# Minibinder variants against a bacterial VOC domain-containing protein

A histidine in a loop, close to a set of largely hydrophobic strand residues, was the landmark of this site. The target was a bacterial VOC domain-containing protein, and the sequence used may represent one domain of it.

Target sequence: MKLNHLDLQVPDVQATARFFVRYCGFTSHAKNHDSPAIAMLGGTDGFVLILQRRKRDSDVFPEDFHLGFLQDSEAPVLAFHERVKADGLEVSDVIRNNRGTLVYCRAPGGILVEVSCRPGAV

Starting design, a helical minibinder of 76 residues: SMDPETMRDAAAFFQDQFEELQDIGVKLEKKGKGKEYRKLMKEYVALMREIAKTKDLAKGFSVLIRYYKMLMALLQ

Here is the predicted structure of the unmutated complex.
Amino acid sequence: MKLNHLDLQVPDVQATARFFVRYCGFTSHAKNHDSPAIAMLGGTDGFVLILQRRKRDSDVFPEDFHLGFLQDSEAPVLAFHERVKADGLEVSDVIRNNRGTLVYCRAPGGILVEVSCRPGAV
Amino acid sequence: SMDPETMRDAAAFFQDQFEELQDIGVKLEKKGKGKEYRKLMKEYVALMREIAKTKDLAKGFSVLIRYYKMLMALLQ
Repeated sequence: MKLNHLDLQVPDVQATARFFVRYCGFTSHAKNHDSPAIAMLGGTDGFVLILQRRKRDSDVFPEDFHLGFLQDSEAPVLAFHERVKADGLEVSDVIRNNRGTLVYCRAPGGILVEVSCRPGAV
Repeated sequence: SMDPETMRDAAAFFQDQFEELQDIGVKLEKKGKGKEYRKLMKEYVALMREIAKTKDLAKGFSVLIRYYKMLMALLQ
């Protein structure tokens, strides 16, 4: 059984879509569609991320809700950190512990994104 | 229920995605898989017409993703 899509309700569909396209390797599936209501993004291996406009402002994500992007090595984790920090996004320091090398970045609309690699990945 | 602006944007989105499926169909016709394509698209259209009656976006996305993946698998 394979998780193959996720549908999230966010306050700003277009800003959130731009984040995942720019920093997380997604591509837009719309030819000419740039909608404030809906985005459909393609990830690796056929994964699909759907973003819909949040129905109520009170429908916020729990503080520690997050998506994880496990990398094969440390270099792309550090590159992600440098890039989002340079662009002024809310991002943690680089964390190194027994779980590996980890970076947490807050996407527009409050989605926490973890970019990490396992211990010993080079 | 959704507001009228969201419903209009949803309709436009699904129309754009239908055109994407048709572009895949052009490639499948060239590969001699046109019969398989046309069968799947008949099913897709029927499902989407039923979903449109209830305006159930979650079901619409589920059907779109399923049929998109089936068509892409035929291109392999």

All structures were computed rather than measured, and each effect on binding was a judgement drawn from a prediction of the interface. Every round began from the incumbent, the best design up to that point.

## The far end of helix 3

Round 1 made the replacement K69N in binder helix 3. The starting design could not be placed reliably on the target, so K69 had no assignable partners. With K69N, affinity was predicted to stay about where it was. The variant's placement was also uncertain, leaving no contacts to interpret, and the start remained the incumbent.

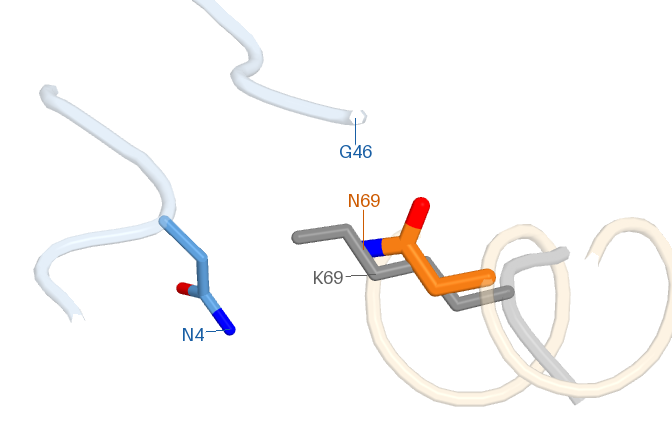
K69N near target N4 and G46, with the old side chain in gray, the new one in orange and target residues in blue. Each close-up shows one of several predicted models, with close polar atoms joined by dashes; the discussion ignores those that don't recur across predictions.

Round 2 combined D23G in helix 1 with Y67H and K69D in helix 3, again at positions without assignable partners. Following these replacements, the binder was expected to hold the target about as tightly as the incumbent. It still lacked a dependable binding mode, so the tie said little about the individual positions, and none of the changes was kept.

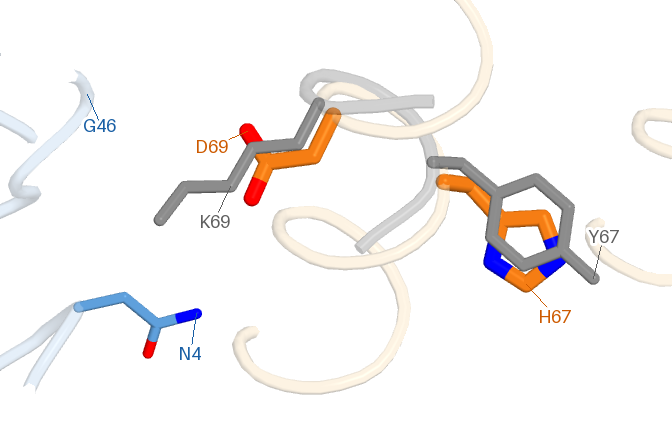
K69D and Y67H, shown with target N4 and G46.

Round 3 tried L64F, exchanging a helix 3 leucine of unknown contacts for an aromatic ring. The variant's predicted affinity increased greatly, and it became the incumbent. The binder now took a defined position, with F64 resting against target H29. A broad, flat ring probably met the histidine better than leucine could, helping to settle the whole interface.

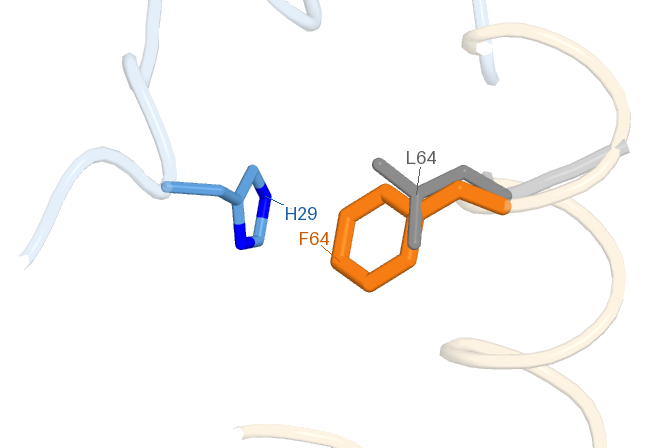
L64F beside target H29, with the old binder laid onto the new pose.

## The target loop and neighbouring strands

Round 4 lengthened an acidic side chain in helix 1 with D9E. D9 had lain against target S35 and hydrogen-bonded to it. The upshot for D9E was weaker predicted binding, and D9 stayed. E9 kept the S35 interactions, added a hydrogen bond to target H33 and touched target A37, so the contacts did not explain the loss. The more flexible glutamate may have been costlier to hold in place.

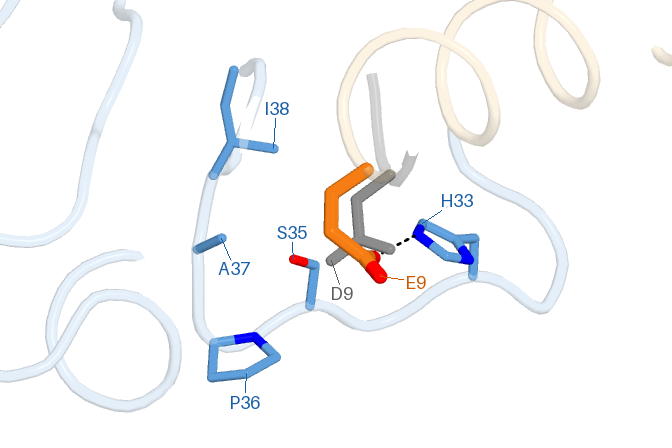
D9E with target H33, S35, P36, A37 and I38.

Round 5 introduced F61Q in helix 3, where the phenylalanine had covered target strand residues M40, L41, G42 and V48. Against the incumbent, F61Q was predicted to lose on binding, and it was dropped. Q61 reached only M40 and V48, and binder L57 came away from target I38, although binder F13 and Q17 picked up target A39 and H29, respectively. A polar amide was probably a poor cover for this greasy patch.

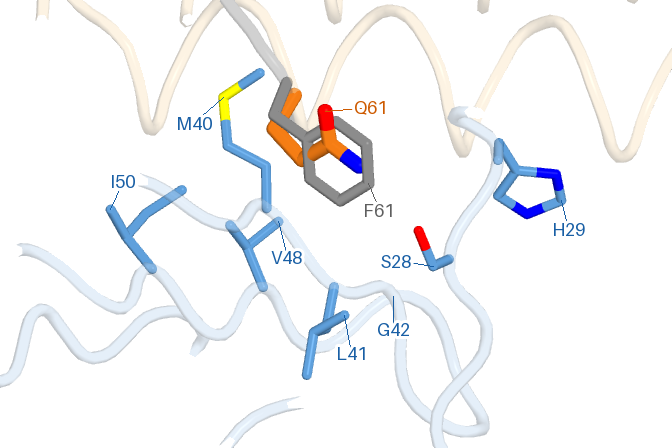
F61Q with target H29, M40, L41, G42, V48 and I50.

Round 6 tested E20Y in helix 1, whose glutamate had leaned on target H29 and formed a hydrogen bond with it. With tyrosine there, affinity was expected to fall sharply, so E20 was retained. The variant could no longer be positioned with confidence. The carboxylate likely gave the histidine a polar partner that a bulky phenol could not supply in the same space.

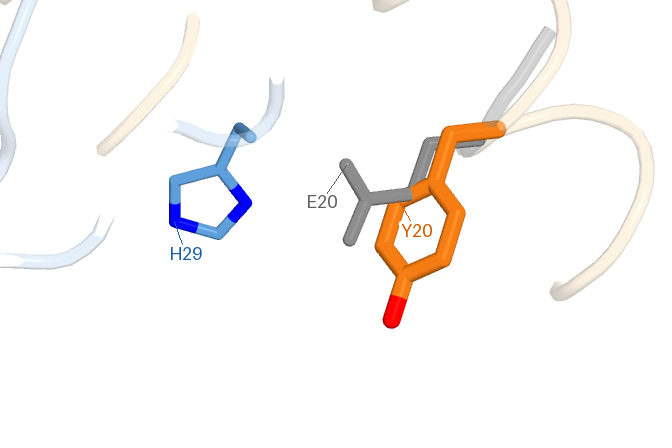
E20Y beside target H29, with the variant laid onto the earlier design's pose.

Round 7 placed E5F near the beginning of helix 1. E5 had touched target A37 and formed a salt bridge with target R53. Following E5F, the binder was predicted to bind far less tightly, and the incumbent stood. No reliable arrangement of the complex emerged. Phenylalanine could not replace the charge pairing with R53, which may have anchored this end of the helix.

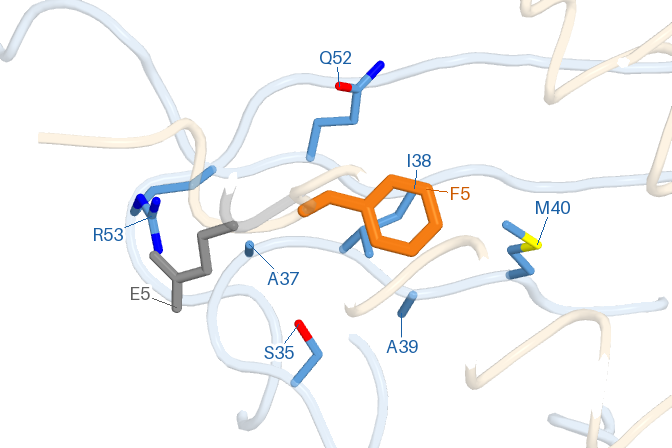
E5F near target A37, I38, Q52 and R53, with the variant laid onto the earlier design's pose.

Round 8 made F13I in the middle of helix 1. F13 had spread across target loop residues A30, H33, D34 and S35 and strand residues I38 and M40. The variant's computed affinity increased, and F13I was carried forward alongside L64F. I13 touched just A30, I38 and M40, while binder F61 gained contact with target H29. The smaller, branched side chain plausibly fitted the nonpolar surface without crowding the polar part of the loop.

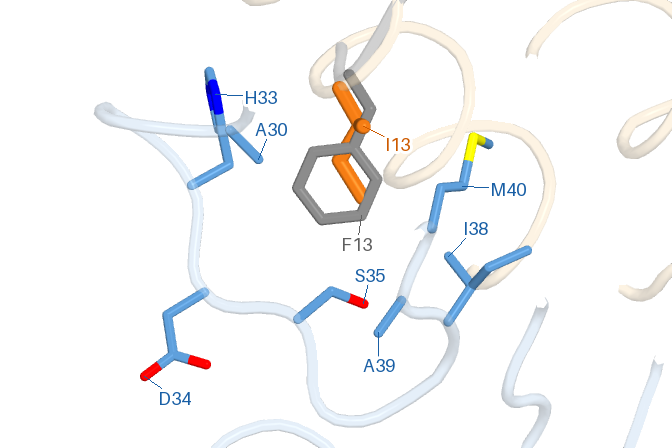
F13I among target A30, H33, D34, S35, I38 and M40.

## Around target H29 and H33

Round 9 enlarged the neighbouring helix 1 residue with A12I, where alanine had sat against target H33. For A12I, the modelled result was poorer binding, and alanine stayed. I12 still met H33, and binder I13 now did too, but binder D16 lost its hydrogen bond and packing with that histidine, and binder F61 lost target H29. The extra bulk seemed to displace a useful polar interaction.

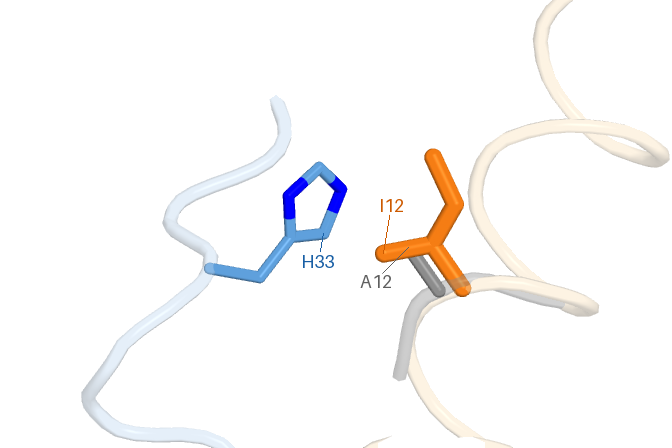
A12I beside target H33.

Round 10 returned to helix 3 with F64N, replacing the ring that had rested on target H29. Against the incumbent, F64N lost heavily on predicted binding and was discarded. N64 made no lasting contact with the target. Binder D16 also parted from target H33, and binder D23 lost its salt bridge to target K31. Together with round 3, this suggested that F64 helped keep helix 1 seated along the loop.

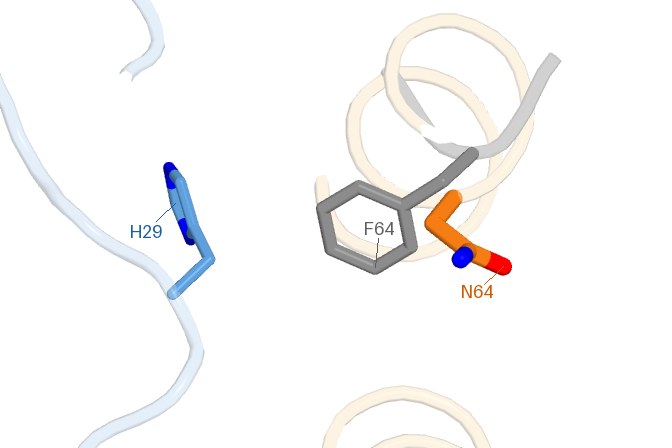
F64N beside target H29.

Round 11 tried D16E in helix 1. D16 had nestled against target A30, N32 and H33, hydrogen-bonding to both the backbone and the side chains of the latter two. With D16E, affinity was predicted to decrease, so aspartate remained. E16 gained a bond to the backbone of target K31 but lost the one to the H33 side chain, and the salt bridge from binder D23 to K31 disappeared. The shorter acid probably matched the spacing of the loop's donors more closely.

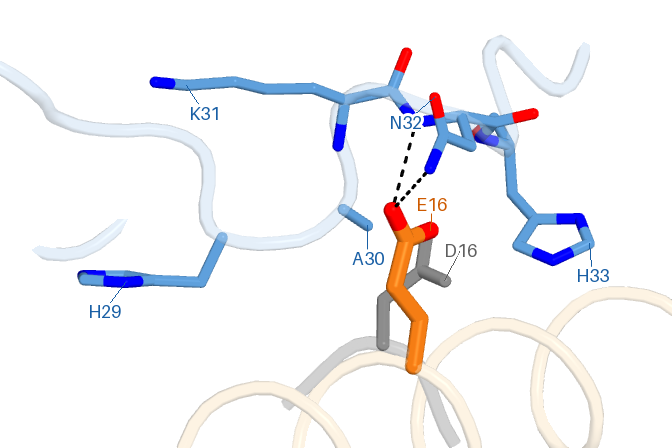
D16E with target H29, A30, K31, N32 and H33.

## The flanks of helix 1 and the strand surface

Round 12 made T6N early in helix 1, where threonine had pressed against target I38. Following this replacement, the binder was expected to bind less tightly, and T6 was kept. N6 gave up I38 for a hydrogen bond to target Q52. Threonine's methyl group likely suited the isoleucine, and a hydrogen bond competing with water may have been inadequate compensation.

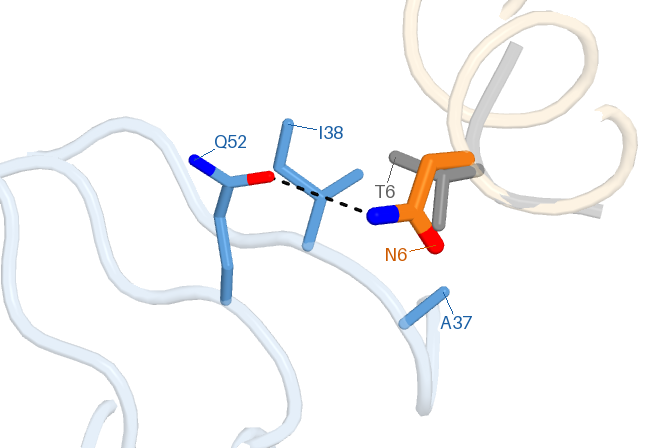
T6N with target A37, I38 and Q52.

Round 13 combined E5Y and E19D in helix 1 with F61M in helix 3. E5 had engaged target A37 and R53, E19 had grazed target N32, and F61 had spanned target H29, M40, L41, G42, V48 and I50. The variant's predicted affinity decreased, and the set was dropped. Neither Y5 nor D19 held a steady contact, and M61 retained only M40, L41 and V48. Binder D16 lost a hydrogen bond to N32 and binder L57 left target I38, while binder Q17 gained H29. The missing salt bridge and reduced strand coverage were both plausible causes, but they could not be separated.

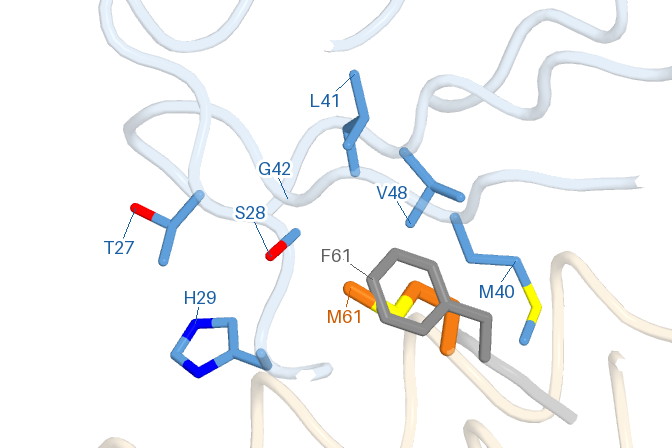
F61M with target H29, M40, L41, G42 and V48.

Round 14 brought together D3Q in the binder's opening loop and A10I and D23V in helix 1. D3 had brushed target R53, A10 had only just reached target I38 and M40, and D23 had paired with target K31. The net prediction for this trio was weaker binding, which left the incumbent unchanged. I10 settled against I38, but Q3 and V23 had no stable partners. Binder E5 lost both target A37 and its salt bridge to R53, and binder T6 shifted from I38 to A37. Losing charge pairs at both ends of the helix may have outweighed the added packing, though no single replacement could be blamed.

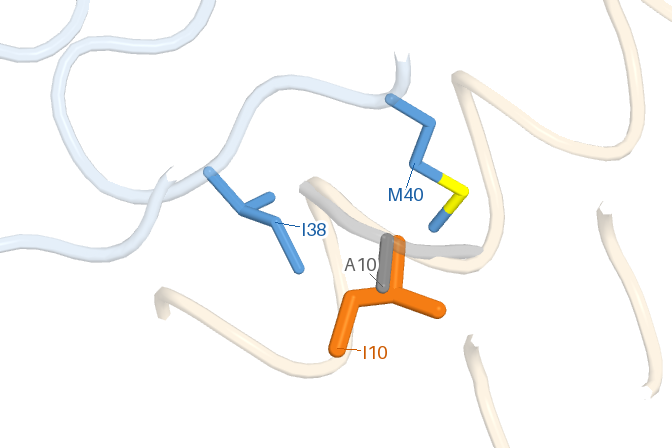
A10I with target I38 and M40.

## The face of helix 3

Round 15 joined E19D to F61L and F64V. E19 had skimmed target N32, F61 had bridged target H29 and the strand patch, and F64 had lain on H29. Against the incumbent, this combination was computed to lose on binding and was set aside. D19 had no persistent partner, L61 kept only target M40, L41 and V48, and V64 scarcely reached H29.

Along helix 1, I13 left target A30, and D16 and E20 lost hydrogen bonds to target H33 and H29, respectively. Binder D16 and Q17 found new bonds to the target backbone, and Q17 touched H29. The smaller aliphatic residues probably filled the interface less well than the rings, although their effects were not isolated.

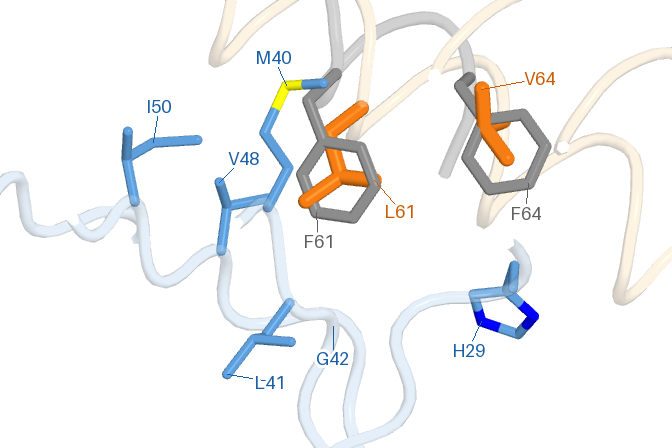
F61L and F64V with target H29, M40, L41, G42, V48 and I50.

Round 16 changed helix 3 with L57V, I65L and Y68R. The old residues had contacted target I38, G46 and H29, respectively. With these replacements, affinity was predicted to increase, and all three passed into the incumbent. V57 touched target M40 as well as I38, L65 added target H29 and G42 to G46, and R68 stayed against H29. A closer fit of the aliphatic side chains was a reasonable explanation, but the gain belonged to the set as a whole.

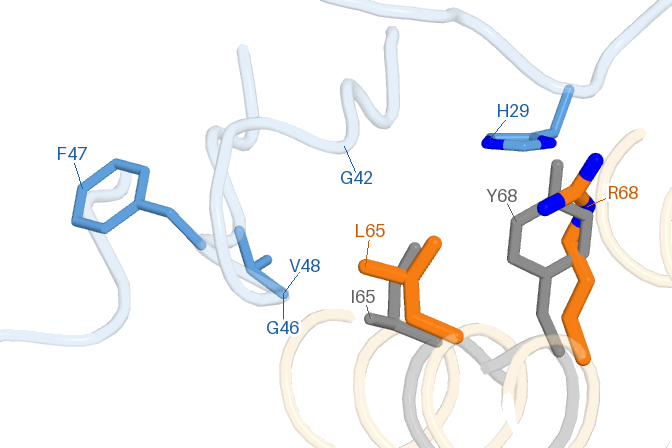
I65L and Y68R with target H29, G42, G46, F47 and V48.

## The binder's N-terminus

Round 17 tested S1K, at a loop position where serine had made only glancing contact with target K55. Following S1K, the binder was expected to bind about as tightly as the incumbent, and serine was retained. K1 also just brushed K55. The position was probably too peripheral for an added positive charge to matter much.

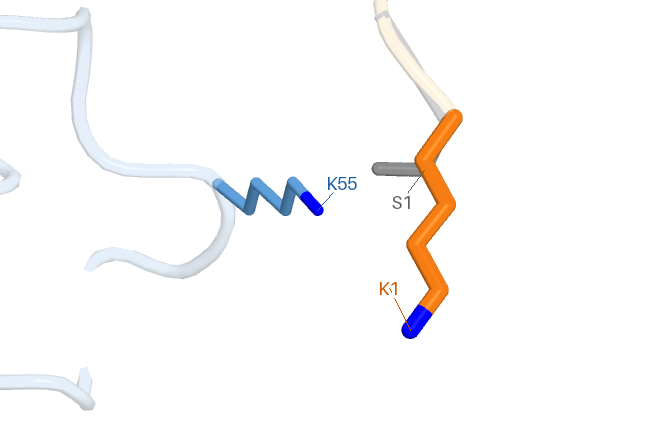
S1K beside target K55.

## What the target wanted from a binder

The best design was the round 16 variant, which carried F13I, L57V, L64F, I65L and Y68R. It was predicted to bind far better than the start, and its modelled interface was confident.

Final sequence: SMDPETMRDAAAIFQDQFEELQDIGVKLEKKGKGKEYRKLMKEYVALMREIAKTKDVAKGFSVFLRYRKMLMALLQ

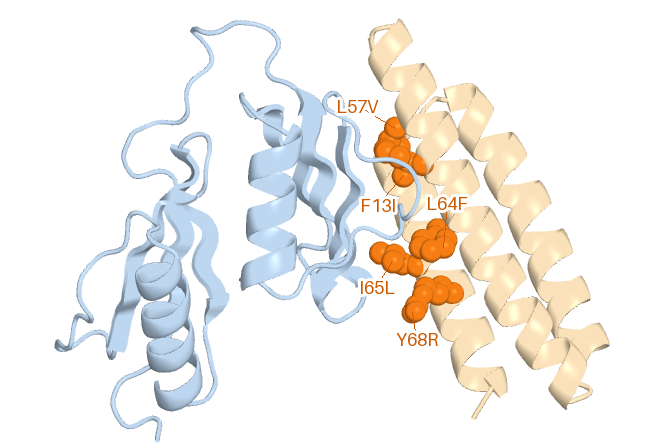
The whole final complex, with the target in pale blue, the binder in pale orange and side chains that differ from the start as orange spheres.

The predictions favored a binder that surrounded target H29. An aromatic ring at binder position 64 and a hydrogen-bonding glutamate at 20 had the strongest support, with F61, L65 and R68 completing the enclosure. Over the target strands around I38, M40 and V48, they favored nonpolar cover from phenylalanine at binder position 61, isoleucine rather than phenylalanine at 13, and threonine at the edge at 6. Binder V57, L65 and R68 were supported only as a group.

Along helix 1, the predictions favored acids of the appropriate length. Aspartates at binder positions 9 and 16 suited target S35 and the N32 and H33 stretch, respectively, and glutamate at 5 paired with target R53. Binder D23 paired with target K31, although it was never changed alone.

The replacements to avoid, on these predictions, were polar amides at binder positions 6, 61 and 64, aromatic rings in place of the acids at 5 and 20, longer acids at 9 and 16, and added bulk at 12. Fit appeared to matter more than reach, since E9 touched more of the target with weaker predicted binding, while I13 touched less with stronger predicted binding.